User: The target is a DUF424 domain-containing protein from Candidatus Altarchaeales, possibly just one domain of it.

Target sequence: MVAACEKSLIGKTFKEGKITLKVTEGFYKGEEISEDKLLELLKKATIANLVGKPVDLAINHNLVDEDGVMEISGIKYAQIFVMK

Starting antibody Fv: VH: EVQLVQSGAEVKKPGASVKVSCKASGYTFKNFAIHWVRQAPGQGLEWIGYIVPYSGFKTYRRKFQGRVTMTADTSTSTVYMELSSLRSEDTAVYYCARMNFFPQLTIETDYWGQGTLVTVSS VL: DVQVTQSPSSLSASVGDRVTITCRSSQSVSDGYPGGYLSWYLHKPGKAPQLLIYEVSNLASGVPDRFSGSGSGTDFTLTISSLQPEDFATYYCQQSDILSSTFGQGTKVEIK

Here is the predicted structure of the unmutated complex.
């Protein structure tokens, strides 16, 4: 499993209607990495949970379609499921 | 408003297959897993598996592996569950549901279809 | 497969009673992945299951506050503080992770 978000979002919670997006430190906090390293990890992952700028990176590299992306209070969220 | 509408009741003989449909509306169909749960007469709820329509990713409880197939048709926002090699103990009400399982994305409620009675009798 | 066991299997109670149902999971449940989470459902014959509690202790939308959930690790509790006529039903806990889910066997709450 890969979990990635931009640093400024860690620890925040976003609500829109009956949907809550939690960017918990235990799930997302980790080392800062380059986009190239993130792409390498995503191509190997079975499951990924992306929030914010990493979602755009995934769209730009065809790892998720734009219509597979959710937006909660202006924050993009995507889950990627890859069949090995 | 989210709605899940299932196909009608079915009567089958042992050894046959059944395919139950679940049509979704009121949300972005591709983005959420659809789970299947059944309840046999006098029994509790039993989880069968789920499918993620966007990716086609699916997982099944071990006891159903090899007999169940889940598919999704994104053009009609419909999920199908097919159970083969039916036995009398497969007689149950079958539900589809959009459940709240993803750890970082919380939905304050889930949505269930109305249920489909499948009767397997000789 | 994860084993999920409820206690008791059934109980009789009167309107106004405090009711407590317990749930034990063979795997530890934590808030977040990969540990999954635990939910509580109400189910009446002829109706679809209704979500009461999600993520151990959060009330689902539209659920009265007489319902509460608590617990951690492997042990969880659903409490109904003052039983109402509409609360006579079968209750299920459900342990879930990203790849699988297991319901407890159910607890039938009957009118005394």
């Amino acid at each position: 499993m890969v979990a990635a978000c931009e640093k400024s979002l860690i620890g925040k919670t976003f609500k829109e209607g009956k949907i809550t997006l939690k960017v918990t430190e235990g799930f997302y906090k980790g080392e800062e990495i380059s986009e190239d390293k993130l792409l390498e990890l995503l191509k190997k992952a079975t499951i990924a949970n992306l929030v914010g700028k990493p979602v755009d990176l995934a769209i730009n590299h065809n790892l998720v379609d734009e219509d597979g992306v959710m937006e909660i209070s202006g924050i993009k969220y995507a889950q990627i499921f890859v069949m090995k | 408003e989210v709605q899940l509408v299932q196909s009608g009741a079915e009567v089958k003989k042992p050894g046959a297959s059944v395919k139950v449909s679940c049509k979704a509306s009121g949300y972005t169909f591709k983005n959420f897993a659809i789970h299947w749960v059944r309840q046999a007469p006098g029994q509790g709820l039993e989880w069968i598996g789920y499918i993620v329509p966007y990716s086609g990713f699916k997982t099944y409880r071990r006891k159903f592996q090899g007999r169940v197939t889940m598919t999704a048709d994104t053009s009609t926002s419909t999920v199908y569950m097919e159970l083969s090699s039916l036995r009398s103990e497969d007689t149950a009400v079958y539900y589809c549901a959009r459940m709240n399982f993803f750890p970082q994305l919380t939905i304050e409620t889930d949505y269930w279809g109305q249920g489909t009675l499948v009767t397997v009798s000789s | 497969d994860v084993q999920v066991t409820q206690s008791p299997s059934s109980l009789s109670a009167s309107v106004g009673d405090r009711v407590t149902i317990t749930c034990r999971s063979s795997q530890s449940v934590s808030d977040g992945y990969p540990g999954g989470y635990l939910s509580w459902y109400l189910h009446k014959p002829g109706k679809a299951p209704q979500l009461l509690i999600y993520e151990v202790s959060n009330l689902a939308s539209g659920v009265p506050d007489r319902f509460s959930g608590s617990g951690s690790g492997t042990d969880f509790t659903l409490t109904i503080s003052s039983l109402q006529p509409e609360d006579f039903a079968t209750y299920y806990c459900q342990q879930s992770d990203i790849l699988s889910s297991t319901f407890g066997q159910g607890t039938k709450v009957e009118i005394k």

What is the site like?

Reply: It combines a strand around Thr20, hydrophobic side chains including Phe27, Met70, Tyr77 and Phe81, and charged ones such as Lys15 and Asp67. All structures and binding outcomes here come from computation, not experiment.

Binder residues carry HC or LC, for heavy or light chain, and unlabelled residues are the target's. Numbering runs sequentially along each chain. Each mutant is compared with the working design, the best so far.

User: Take HC N31R with LC G32D and Y33D. HC Asn31 rests against Gly68 and Met70, LC Tyr33 meets Met1 and Phe27, and LC Gly32 has no steady contact. Should I worry about binding?

Reply: No, it is predicted to improve, and this becomes the working design. HC Arg31 keeps Met70 and hydrogen-bonds to the Val69 backbone. LC Asp32 meets Gly26, while LC Asp33 loses the tyrosine's contacts. The arginine's longer reach may help, though no swap is tested alone.

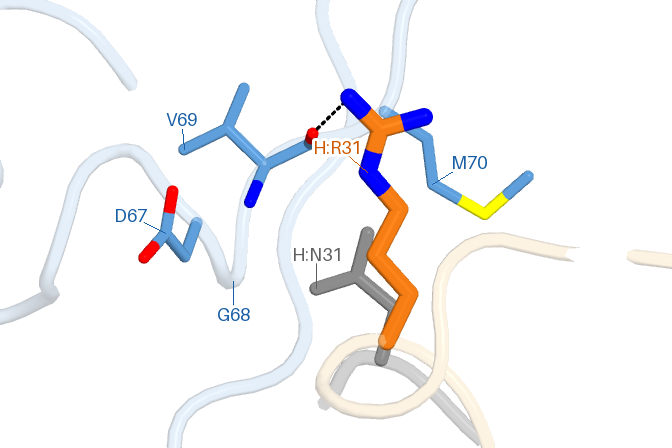
HC N31R near Val69 and Met70, with the old side chain gray, the new one orange and target residues blue. Dashes in these pictures mark polar contacts in a single prediction; the description keeps to bonds found in a majority of the models.

User: In HC R31K plus Q104L, that arginine changes along with HC Gln104, which pairs backbones with Lys22, hydrogen-bonds to Thr24 and touches Phe27 and Tyr28. Where does this mutant stand?

Reply: About level in predicted binding, so the working design stays. HC Lys31 preserves the Val69 bond. HC Leu104 keeps the backbone pairing and trades Thr24 for Tyr77, perhaps an even exchange of polar for hydrophobic contact.

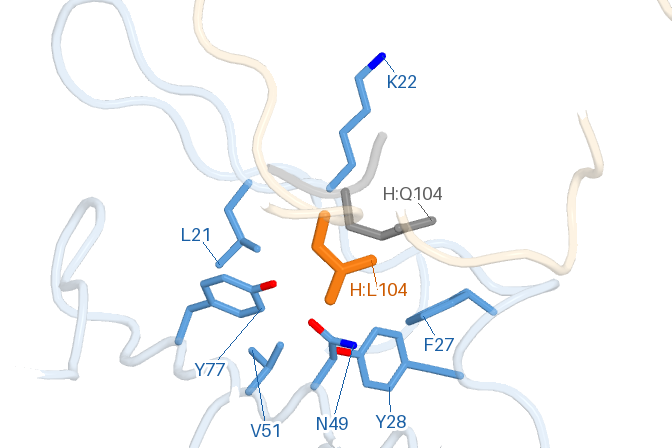
HC Q104L among Lys22, Phe27, Tyr28 and Tyr77.

User: HC Q104T with LC D31V replaces the same glutamine and an aspartate that grazes Phe27. What is the predicted effect?

Reply: Negligible. Neither swap is kept. HC Thr104 still pairs with Lys22 and hydrogen-bonds to Tyr28, while LC Val31 finds no steady partner. A bond made through the backbone may explain why different side chains serve here.

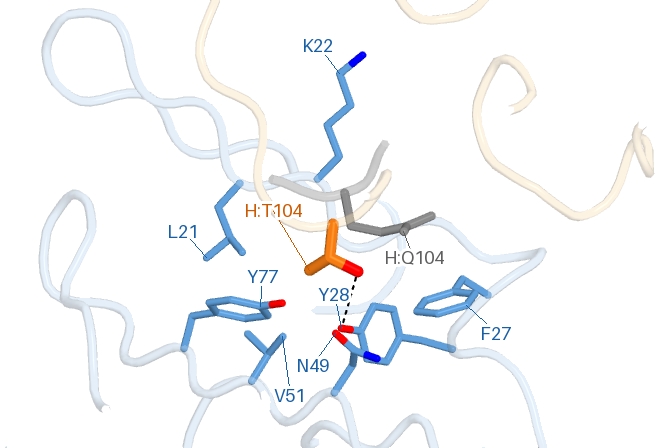
HC Q104T beside Lys22, Tyr28 and Tyr77.

User: What's the verdict on HC M99N, F101T and T109L? Of the old residues, only HC Thr109 even brushes the target, at Lys18.

Reply: Unfavorable, with far weaker predicted binding, so the mutant is dropped. It cannot be placed reliably on the target, leaving no contacts to interpret. Some of these residues may support the shape of the HC CDR3 loop.

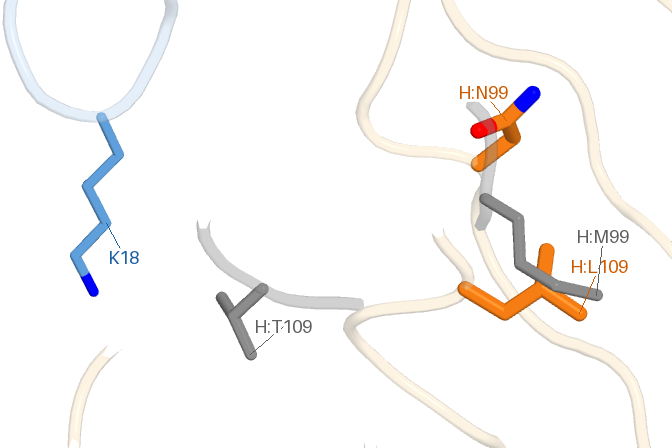
HC T109L and M99N laid onto the earlier design's pose, with Lys18 drawn.

User: Do HC R31K, F57W, F101T and F102I together strengthen or weaken the complex? HC Arg31 holds Val69 and Met70, HC Phe57 touches Phe81, HC Phe102 touches Gln79 and Phe81, and HC Phe101 has no steady partner.

Reply: They are predicted to strengthen it, and all four carry forward. HC Trp57 spans Thr46, Ile47 and Phe81, and HC Lys31 keeps the arginine's partners. HC Ile102 only skims the target, and HC Thr101 stays uninvolved. The broader tryptophan ring plausibly buries more surface, but its share is not isolated.

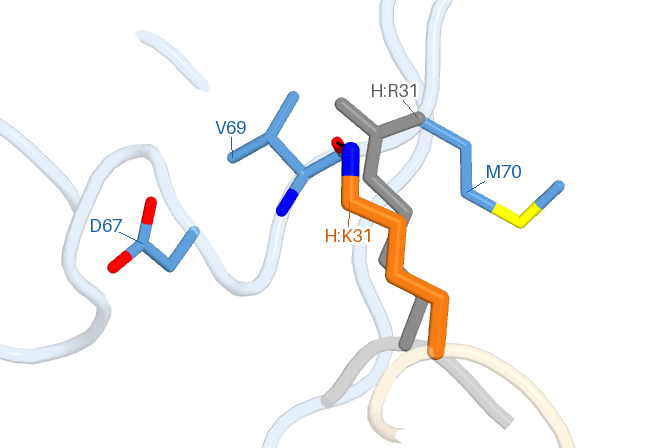
HC R31K beside Asp67, Val69 and Met70.

User: Suppose someone swaps in HC V52E and K58T. The valine leans on Phe81, and the lysine makes no lasting contact. Would that be an upgrade?

Reply: Yes, a predicted upgrade, and both join the working design. HC Glu52 still meets Phe81, HC Thr58 has no partner, and HC Gln104 regains its Thr24 bond. These contacts do not clearly explain the gain.

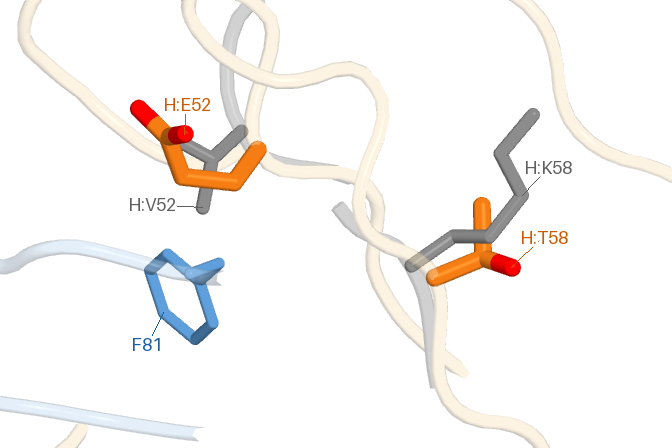
HC V52E and K58T, shown with Phe81.

User: Consider HC Q104N, L105K and T106P. HC Gln104 engages Lys22, Thr24 and Phe27, HC Leu105 sits against Leu21, Met70 and Tyr77, and HC Thr106 pairs backbones with Thr20. Should I worry about binding?

Reply: Yes, it is predicted to worsen greatly, so none is kept. The Lys22, Thr24 and Thr20 bonds vanish, as does the backbone bond from HC Glu108 to Lys18. HC Lys105 keeps only Tyr77, while HC Pro106 moves against Met70, Ile72 and Tyr77. Proline lacks a backbone NH and lysine brings charge to a greasy patch, so either could disrupt the pairing.

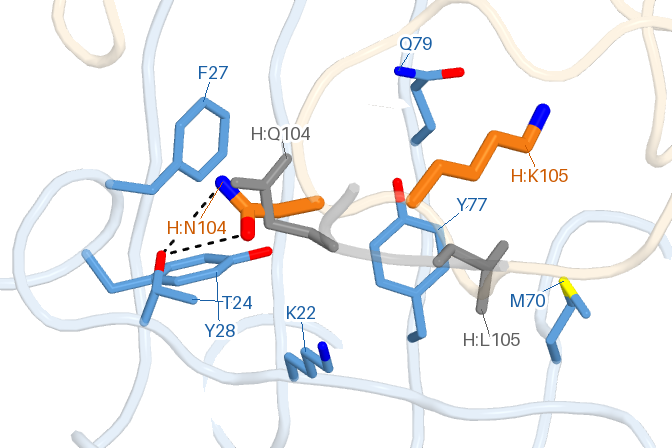
HC Q104N and L105K near Lys22, Phe27, Met70 and Tyr77.

User: HC W57F plus Q104L changes that glutamine and the tryptophan, now lying against Thr46, Phe81 and Met83. How does it compare with the working design?

Reply: Far behind in predicted binding, and it is set aside. HC Phe57 retains only Phe81, although HC Leu104 reaches Phe27, Tyr28, Asn49 and Tyr77. Since HC Q104L is tolerated in an earlier mutant, the smaller ring is the likelier cause.

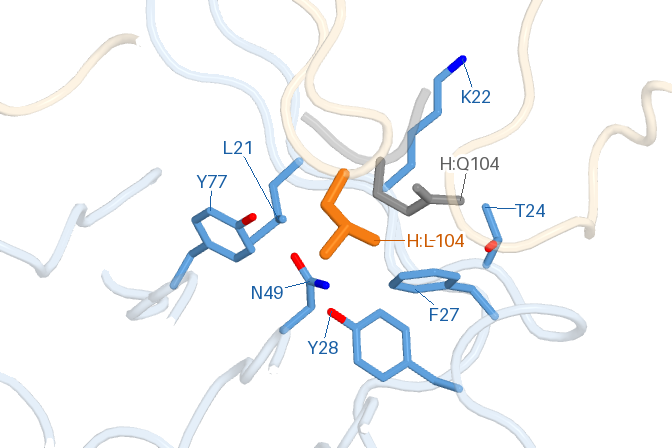
HC Q104L with Phe27, Tyr28, Asn49 and Tyr77.

User: Now HC K31R with LC S30D and D31P. HC Lys31 holds Val69 and Met70, LC Asp31 touches Thr24, and LC Ser30 has no steady contact. A verdict on the predicted change?

Reply: Minimal. The working design stands. HC Arg31 adds a bond to the Asp67 backbone, LC Pro31 grazes Phe27, and LC Asp30 stays free. LC Asp32 gains hydrogen bonds, but losses elsewhere, including HC Trp57 against Thr46, may cancel the benefit.

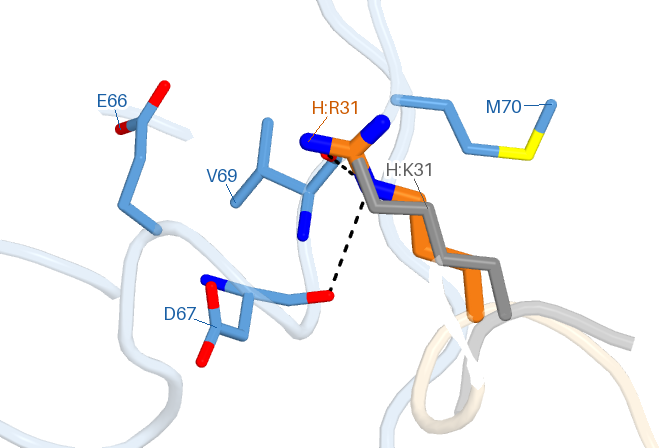
HC K31R near Asp67, Val69 and Met70.

User: What's the verdict on HC P103G with LC L99Y? The proline just brushes Lys22, and the leucine Ile47.

Reply: Favorable, with stronger predicted binding, and both are kept. LC Tyr99 settles against Ile47, while HC Gly103 makes only light contact. HC Gln104 gives up its Lys22 and Thr24 bonds, meets Asn49 and bonds through its backbone to Tyr77. Glycine's flexibility may permit that shift, though the tyrosine's packing could matter as much.

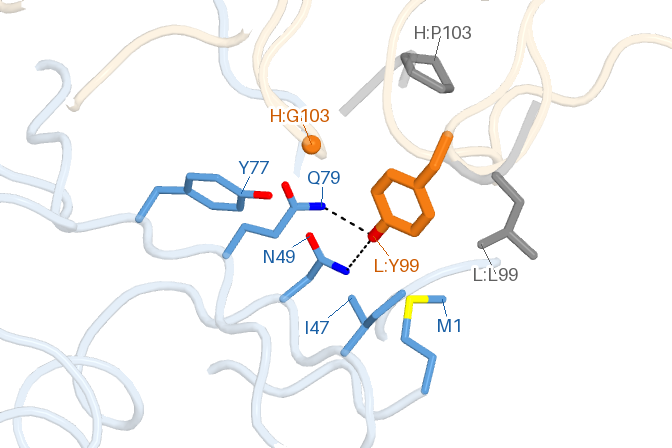
LC L99Y and HC P103G with Ile47, Asn49 and Tyr77.

User: HC S55Y and W57S replace two residues touching Phe81, with the tryptophan also on Thr46. Do they strengthen or weaken the complex?

Reply: They weaken it in the prediction and are discarded. HC Tyr55 reaches Ile80 and Phe81, but HC Ser57 loses Thr46. A ring added nearby apparently does not replace the tryptophan.

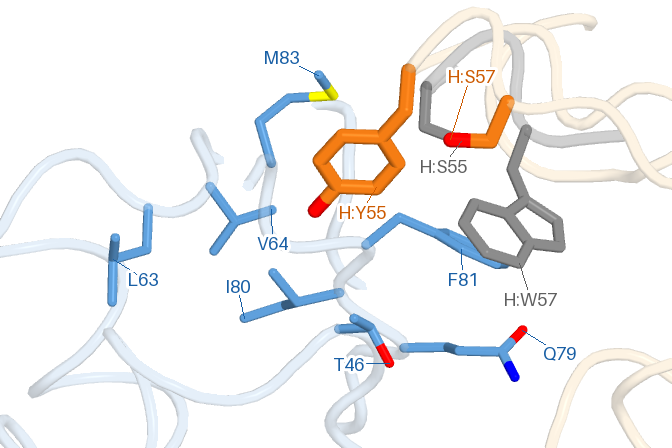
HC S55Y and W57S around Thr46, Ile80 and Phe81.

User: Would HC K31L plus T106Q be an upgrade? The lysine bonds to Val69 and touches Met70, and the threonine pairs with Thr20.

Reply: No, a large predicted downgrade, so neither stays. HC Leu31 touches Gly68 and Met70, but its side chain cannot donate the Val69 bond. HC Gln106 keeps the Thr20 pairing. The lost bond may be responsible, as may the loss of threonine's preference for strand geometry.

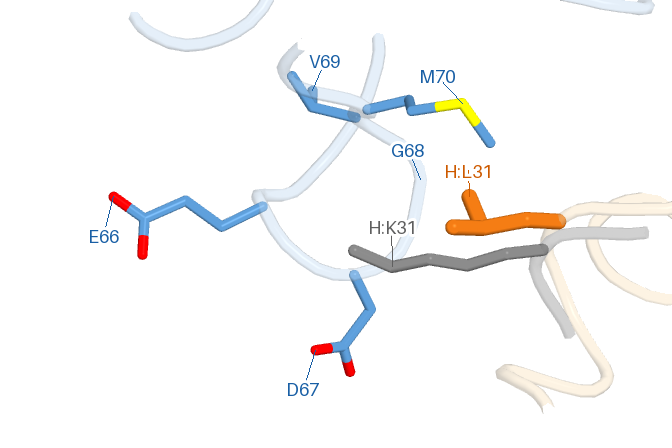
HC K31L beside Gly68, Val69 and Met70.

User: HC S55T with LC S61D changes two serines, the first against Phe81 and the second grazing Lys18. Should I worry about binding?

Reply: Yes, it is predicted to fall sharply, and the mutant is dropped. HC Thr55 still touches Phe81, and LC Asp61 even gains a salt bridge to Lys18. The contacts do not explain this result.

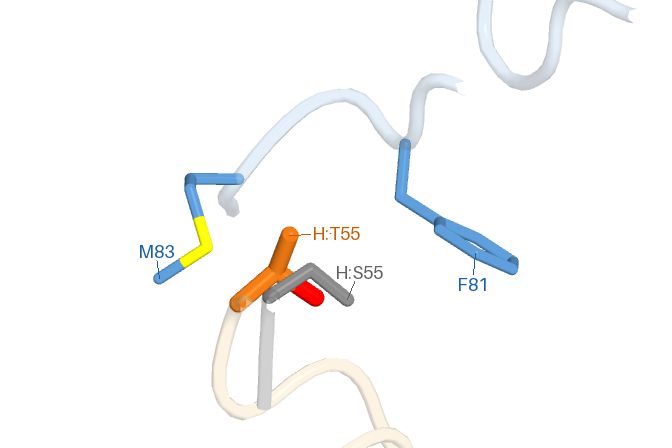
HC S55T next to Phe81 and Met83.

User: Where does HC I102W with LC D32W stand? The isoleucine skims Met70 and Tyr77, and the aspartate rests on Gly26.

Reply: Roughly level in predicted binding, leaving the working design unchanged. HC Trp102 lies against Tyr77 and Gln79, and LC Trp32 stays on Gly26. Both positions seem to have room for bulk without rewarding it.

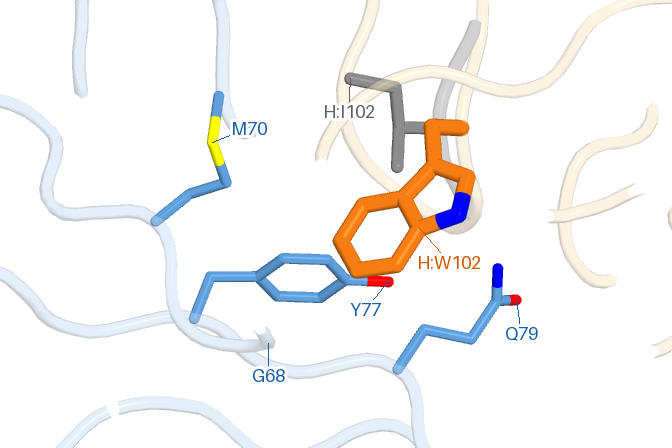
HC I102W near Met70, Tyr77 and Gln79.

User: HC W57F plus I102P replaces that isoleucine and the tryptophan on Thr46 and Phe81. What is the predicted consequence?

Reply: Decline. It is a large one, and neither swap is kept. HC Phe57 touches Ile47 and Phe81 but misses Thr46, HC Pro102 grazes Gln79, and HC Gln104 loses its Tyr77 bond. Both the smaller ring and a stiffened loop could contribute.

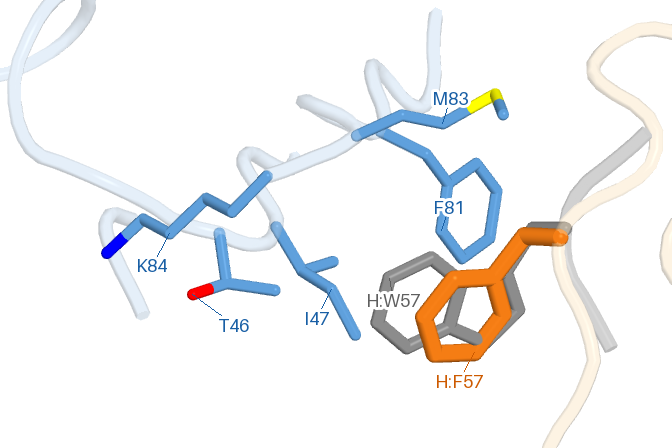
HC W57F with Thr46, Ile47 and Phe81.

User: What's the verdict on HC L105K and T106L? The leucine now nestles among Ile19, Leu21, Met70, Ile72 and Tyr77, and the threonine pairs with Thr20.

Reply: Unfavorable, with much weaker predicted binding, so the working design stays. HC Lys105 leaves the pocket, HC Leu106 partly fills it, and the backbone bonds to Thr20 and Lys18 disappear. The loop probably slips to avoid burying a charge.

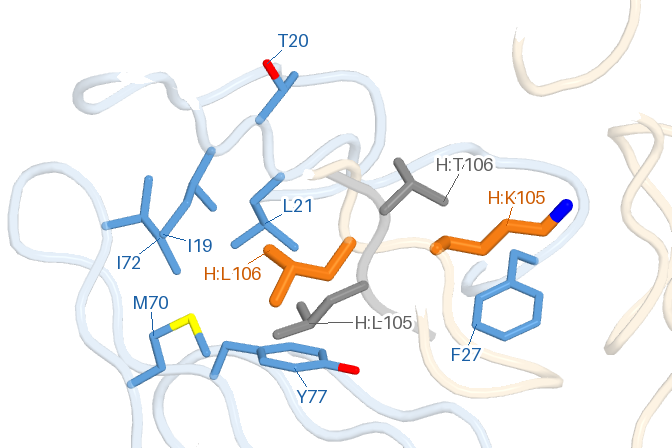
HC L105K and T106L near Ile19, Leu21 and Tyr77, with the old binder laid onto the new pose.

User: Do HC G103Y and T109W strengthen or weaken the complex? The glycine lightly touches Asn49, Tyr77 and Gln79, and the threonine Lys18.

Reply: They are predicted to weaken it severely and are not adopted. No trustworthy arrangement of the complex emerges, so crowding by the large rings is only a guess.

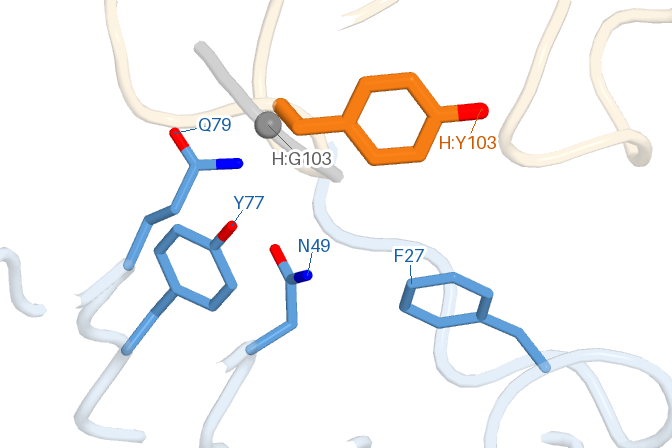
HC G103Y with Phe27, Asn49, Tyr77 and Gln79.

User: Which design comes out best overall?

Reply: The one carrying HC N31K, V52E, F57W, K58T, F101T, F102I and P103G, with LC G32D, Y33D and L99Y. Its predicted binding is far better than the starting design's, with moderate confidence in the modelled interface.

Its sequence: VH: EVQLVQSGAEVKKPGASVKVSCKASGYTFKKFAIHWVRQAPGQGLEWIGYIEPYSGWTTYRRKFQGRVTMTADTSTSTVYMELSSLRSEDTAVYYCARMNTIGQLTIETDYWGQGTLVTVSS VL: DVQVTQSPSSLSASVGDRVTITCRSSQSVSDDDPGGYLSWYLHKPGKAPQLLIYEVSNLASGVPDRFSGSGSGTDFTLTISSLQPEDFATYYCQQSDIYSSTFGQGTKVEIK

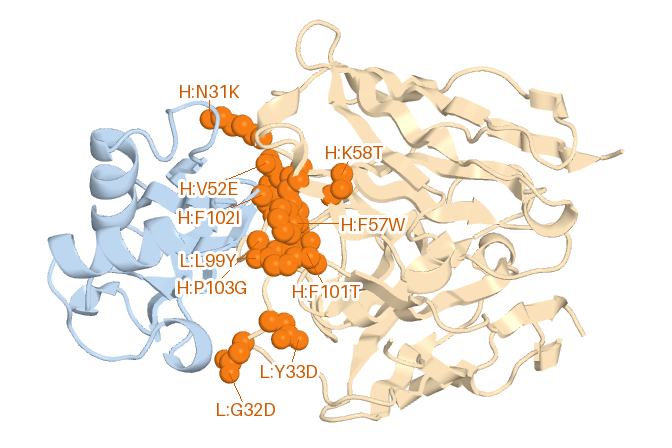
The final complex, with the target pale blue, the binder pale orange and side chains that differ from the start as orange spheres.

User: What does this target want from a binder?

Reply: The predictions favor a hydrophobic HC Leu105 in the pocket by Met70 and Tyr77, with HC Thr106 and HC Glu108 pairing backbones with Thr20 and Lys18. They favor a broad tryptophan at HC 57 across Thr46 and Phe81, and a long hydrogen-bond donor, lysine or arginine, at HC 31. Flexible HC Gly103 and aromatic LC Tyr99 do well together.

HC Tyr54 on the Asp65 loop also carries the modelled interface, as do salt bridges from HC Lys30 to Asp67, HC Glu108 to Lys15 and LC Glu55 to Lys22, though no swap tests these.

The predictions disfavor mutants with charge at HC 105, a smaller residue at HC 57, leucine at HC 31, or added bulk at HC 55, 103 or 109. Because every mutant combines swaps, each of these preferences remains an inference.